Mutating a nanobody against a Sporosarcina helix-hairpin-helix protein

The target was a helix-hairpin-helix domain-containing protein from Sporosarcina: MEPEKPSPVVVDVKGAVNFPGVYALTDENRLIDAIEAAGGYLPNADSRLLNHAMKLKDELVIYVPEVGEVLDGFPAETIGLEGESSSREDGTVNINTASEQELMTIPGIGPSKAAAIVQYREEHGPFPSEKDLTKVSGIGQKTFENLESFISVK

The starting nanobody, numbered sequentially along its chain, was: QVQLVESGGGLVQAGGSLRLSCGASGTIANILVMGWYRQASGKQRELVASILSDGQTNYADSVKGRFTISRDNAKNTVYLQMNSLKPEDTAVYYCKALDTAGGRRDRYWGQGTQVTVSS

Every structure and effect described here came from prediction rather than measurement.

Swapping in Leu52→Ala, in CDR2, made the first candidate a weaker predicted binder than the starting design. Leu52 had rested against the target's Tyr23 and Ala37, and with alanine the nanobody could not be placed with confidence. Cutting the side chain back to a methyl probably removed useful hydrophobic contact. The starting design remained the current lead.

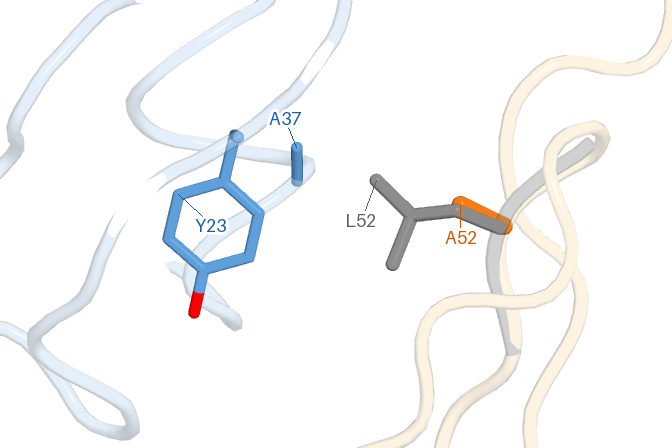
Leu52→Ala is laid onto the earlier design's pose, with the old side chain gray, the new one orange, and the target's Tyr23 and Ala37 blue. Only one of the repeated predictions is pictured each time, with dashes for its possible hydrogen bonds; some don't hold up in repeat predictions, and the text doesn't count them.

Our model estimated that Tyr59→Lys, also in CDR2, diminished binding. The tyrosine had only grazed the target's Phe19, yet the lysine candidate had no reliable pose. So marginal a contact did not explain the loss, and the mutation was dropped.

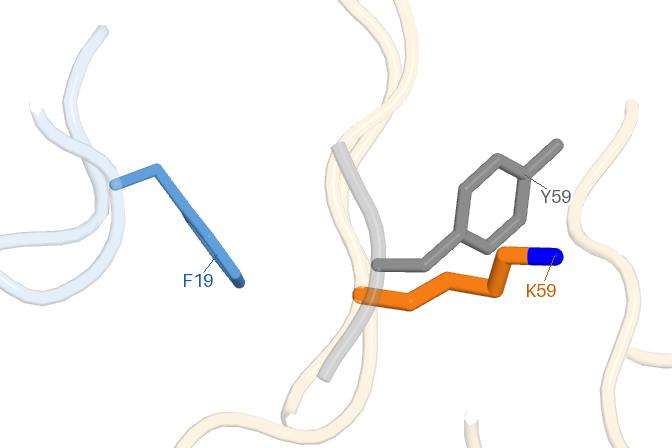
Tyr59→Lys is shown beside the target's Phe19.

When Leu32→Thr was introduced into CDR1 of the current lead, predicted binding declined. Leu32 had lain against the target's Leu25 and Asp33. Threonine is shorter, polar and branched close to the backbone, so it may have been unable to cover the same surface, though the candidate's placement was too uncertain to show this. Leucine stayed.

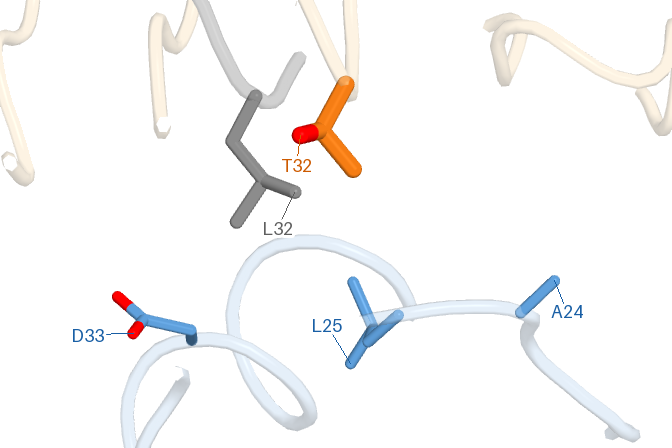
Leu32→Thr is shown with the target's Ala24, Leu25 and Asp33.

Swapping in Gln56→Ser/Tyr59→Leu, both in CDR2, left the nanobody a weaker binder in the prediction. Gln56 had packed against the target's Tyr23, while Tyr59 had just brushed the target's Phe19, and no dependable pose emerged after the change. Serine may have been too short to reach the Tyr23 ring, but the two mutations came together and the loss could not be pinned on either. Neither was kept.

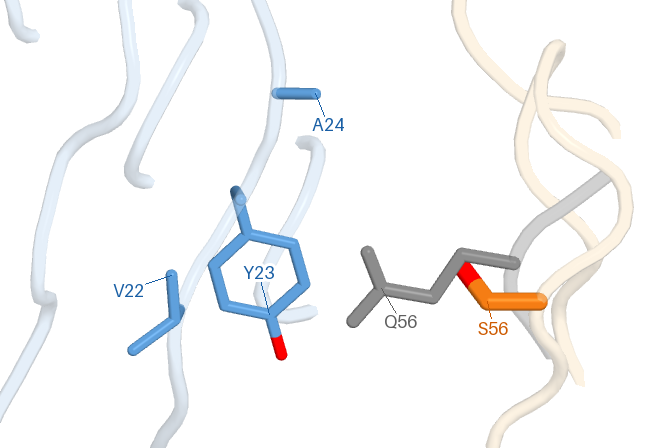
Gln56→Ser is shown with the target's Val22, Tyr23 and Ala24.

Our model estimated that Leu98→Tyr/Arg107→Lys, both in CDR3, greatly boosted binding. Leu98 had packed only against Glu36 on the target's helix. Tyr98 kept that contact and also reached the target's Asp33, about one helical turn away, packing against it and forming a hydrogen bond. At binder position 107, lysine preserved the salt bridge that arginine had made with Glu36.

Tyrosine plausibly suited this acidic face because its ring can lie along the side chains while its hydroxyl donates a hydrogen bond. The new contacts were at position 98, but neither mutation was tried alone, so the credit belonged to the pair. This candidate became the current lead.

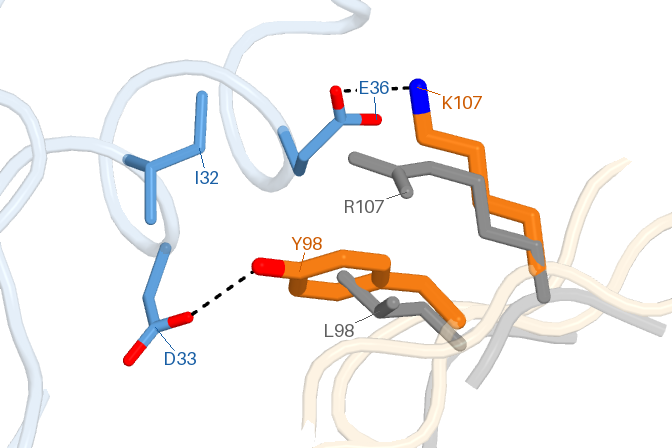
Leu98→Tyr/Arg107→Lys is shown with the target's Ile32, Asp33 and Glu36.

When Leu52→Ile/Arg105→Val was introduced into the current lead, modelled binding fell steeply. Leu52 had been in contact with the target's Tyr23 and Ala37. Arg105, in CDR3, had packed against the target's Asp33 and formed a salt bridge with it, although it also sat near the like charge of the target's Arg30. The candidate could not be positioned reliably.

Valine would have relieved any repulsion from Arg30, but at the price of the salt bridge, and isoleucine's branch nearer the backbone may have fitted poorly where leucine had been. Either or both could have been responsible, and the pair was discarded.

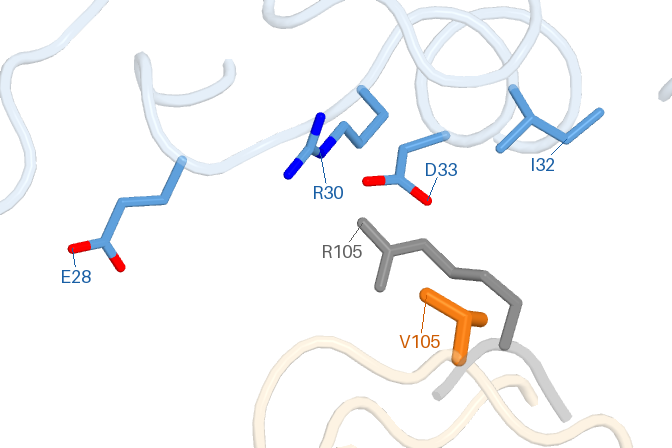
Arg105→Val is laid onto the earlier design's pose, with the target's Glu28, Arg30, Ile32 and Asp33.

Swapping in Ser50→His, in CDR2, gave a stronger predicted binder. The small serine had made only glancing contact with the target's Phe19. Histidine packed against both Phe19 and Ala37 of the target and hydrogen-bonded to the Ala37 backbone. It seemed that a larger polar side chain could span a gap that serine had left open, reaching the main chain near the end of the helix. His50 joined Tyr98 and Lys107 in the current lead.

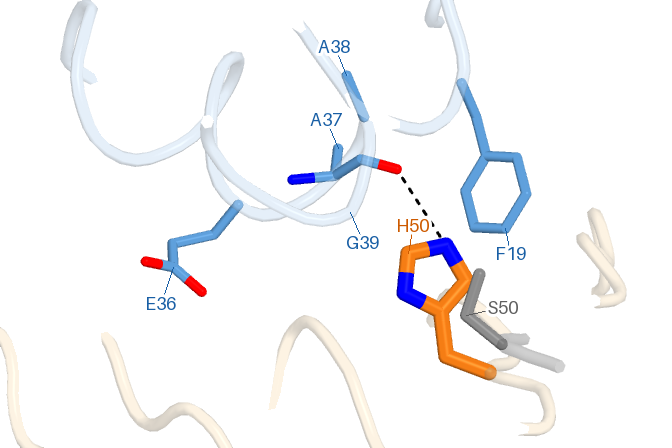
Ser50→His is shown with the target's Phe19, Glu36, Ala37, Ala38 and Gly39.

Our model estimated that Tyr59→Lys, now made in this newer background, left binding essentially unchanged. Lysine skimmed the target's Phe19 just as tyrosine had. Nearby, the binder's Asn58 gained a hydrogen bond to the backbone of the target's Ala37, while the binder's His50 lost its packing against Phe19, and the two shifts may have offset each other. The same mutation had hurt the starting design, so perhaps a better anchored interface tolerated it more easily. It was not carried forward.

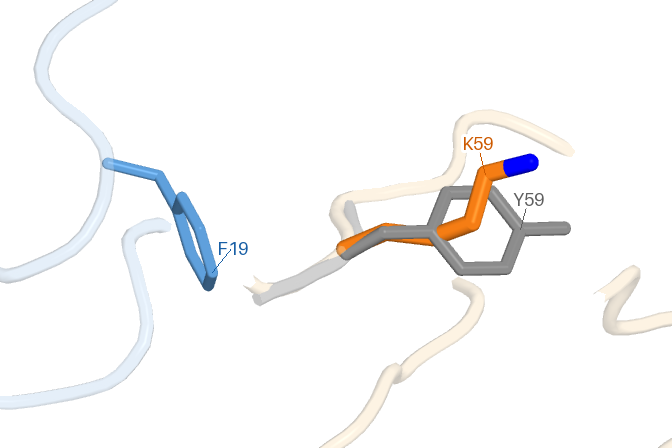
Tyr59→Lys is shown next to the target's Phe19.

When His50→Asn was introduced into the current lead, computed binding held about steady. Asparagine retained the contact with the target's Phe19 and the hydrogen bond to the backbone of the target's Ala37. It no longer packed against Ala37, but the binder's Val33 now did. Taken with serine, this suggested that the position needed a polar group with enough reach, and that the histidine ring itself was dispensable. His50 stayed.

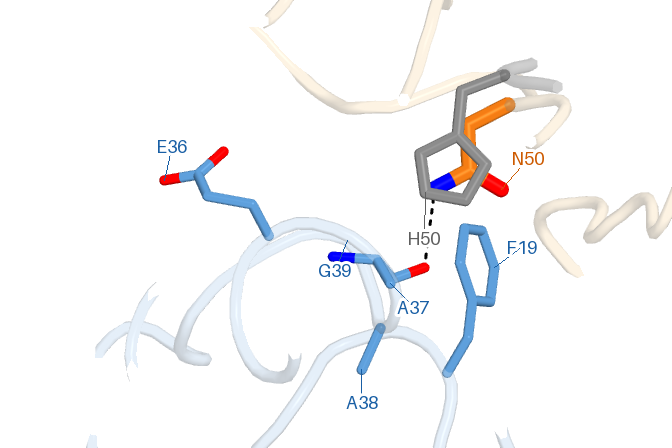
His50→Asn is shown with the target's Phe19 and the stretch from Glu36 to Gly39.

Swapping in Asn58→Trp/Tyr98→Thr left the nanobody a far weaker predicted binder. Asn58, in CDR2, had sat against the target's Phe19 and hydrogen-bonded to its Tyr23, while Tyr98 had engaged the target's Asp33 and Glu36. No trustworthy pose was found for the candidate. Tryptophan may have been too bulky beside the two aromatic rings, and threonine too short to reach Asp33, but their effects could not be separated. Both were dropped.

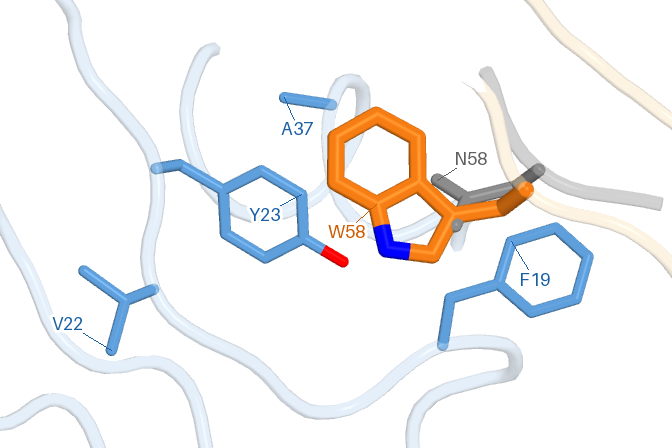
Asn58→Trp is shown with the target's Phe19, Val22, Tyr23 and Ala37.

Our model estimated that Thr100→Leu, in CDR3, made no appreciable difference to binding. Threonine had been at the very edge of contact with the target's Asn29 and Asp33, and so was leucine. The extra hydrophobic surface apparently found nothing to bury itself against at this polar rim, and the current lead kept Thr100.

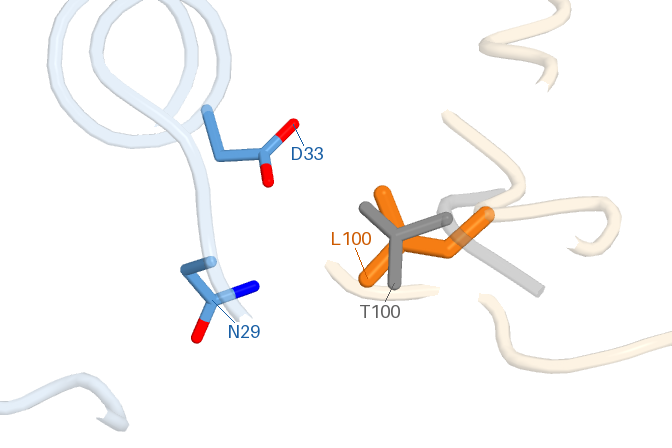
Thr100→Leu is shown with the target's Asn29 and Asp33.

When Tyr98→Arg was introduced into the current lead, predicted binding declined. Arginine packed against the target's Glu36 and made a salt bridge with it, but gave up tyrosine's hydrogen bond and packing with the target's Asp33. Elsewhere in the binder, Lys107 lost its own salt bridge to Glu36, and Leu32 lost its contact with the target's Leu25.

A positive charge might look like a natural match for an acidic helix, but Glu36 already had the binder's Lys96 and Lys107 as partners. The arginine seemed to displace one of them while leaving Asp33 less well covered. Tyr98 was retained.

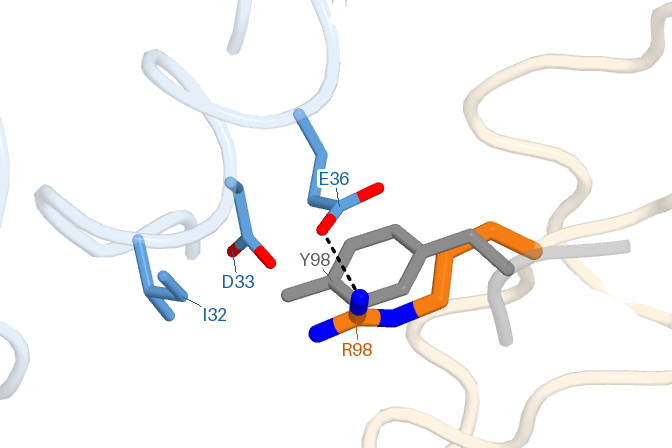
Tyr98→Arg is shown with the target's Ile32, Asp33 and Glu36.

Swapping in Asn58→Leu produced a much weaker binder in the prediction. Leucine packed against both Phe19 and Tyr23 of the target, but asparagine's hydrogen bond to Tyr23 was gone. The two side chains are similar in size and shape, so the comparison pointed to the amide. Leucine probably covered a polar group on the target without offering it a partner, and contact with the rings did not make up for that. The current lead kept Asn58.

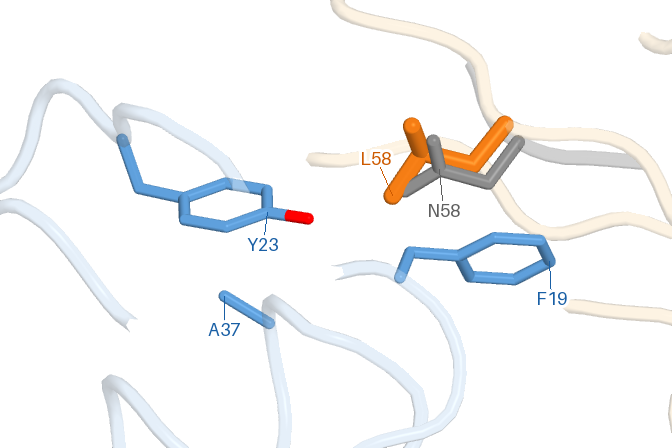
Asn58→Leu is shown with the target's Phe19, Tyr23 and Ala37.

Our model estimated that Asp54→Asn, in CDR2, boosted binding. Aspartate had scarcely met the target's Ala24, whereas asparagine hydrogen-bonded to its backbone. The binder's Asn58 also picked up a hydrogen bond to the backbone of the target's Ala37. An amide can donate a hydrogen bond where a charged carboxylate cannot, and it costs less to take out of water, either of which could explain the gain from so small a change in shape. This candidate became the current lead.

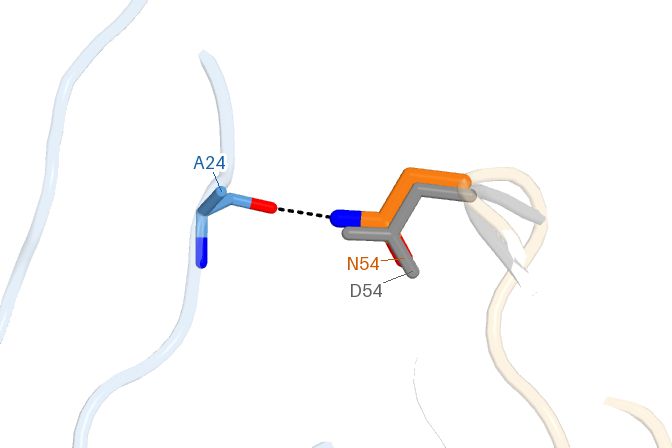
Asp54→Asn is shown beside the target's Ala24.

When Asn58→Leu was introduced into this version of the current lead, modelled binding again dropped sharply. Leucine packed against the target's Phe19 and Tyr23 as before, but now forfeited hydrogen bonds to both Tyr23 and the backbone of the target's Ala37. A large loss in both backgrounds strengthened the inference that this position depended on hydrogen bonding, despite its aromatic neighbours. The mutation was not kept.

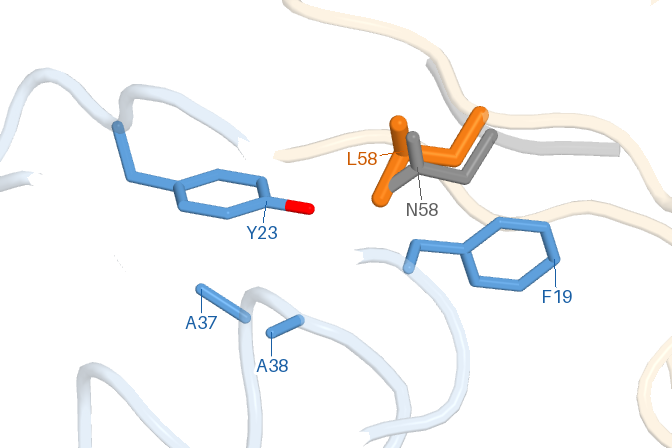
Asn58→Leu is shown with the target's Phe19, Tyr23, Ala37 and Ala38.

The best design overall therefore carried Ser50→His/Asp54→Asn/Leu98→Tyr/Arg107→Lys. It was predicted to bind far better than the starting nanobody, and its interface was modelled with confidence.

Its sequence was: QVQLVESGGGLVQAGGSLRLSCGASGTIANILVMGWYRQASGKQRELVAHILSNGQTNYADSVKGRFTISRDNAKNTVYLQMNSLKPEDTAVYYCKAYDTAGGRRDKYWGQGTQVTVSS

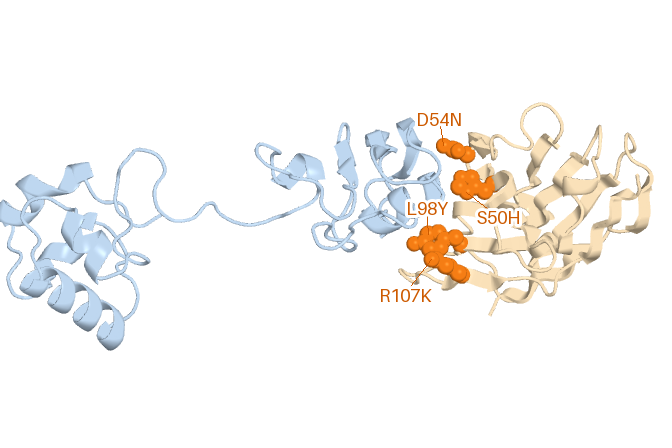
The whole final complex is shown with the target pale blue, the binder pale orange, and the side chains that differ from the start as orange spheres.

Against this target, the predictions favored a binder that engaged both the acidic helix face and the neighbouring aromatic patch. On the helix, they favored tyrosine at binder position 98, spanning the target's Asp33 and Glu36, in a design where Lys96 and Lys107 paired with Glu36 and Arg105 paired with Asp33. Hydrophobic support came from the binder's Leu32 against the target's Leu25 and Asp33, Leu52 against the target's Ala37, and framework Leu47 against the target's Phe19 and Gly39. Leu47 and Lys96 were never mutated, so the case for them rested on contacts alone.

Around the aromatic patch, the predictions favored neutral, hydrogen-bonding side chains in CDR2, often directed at the target's backbone. That meant histidine or asparagine at position 50 for the target's Ala37, asparagine at 54 for its Ala24, and above all asparagine at 58 for its Tyr23 and Ala37. The binder's Gln56 fitted the same pattern, lying against Tyr23 and bonding to the backbone of the target's Val22 in the final design.

The predictions argued against shortening the binder's Leu32 or Leu52, replacing the amide at 58 with a hydrophobic group, or trading Tyr98 for another positive charge. Removing Arg105 was also suspect, though it was tried only alongside a second mutation. The mutations tried at the peripheral binder positions 59 and 100 brought no predicted gain.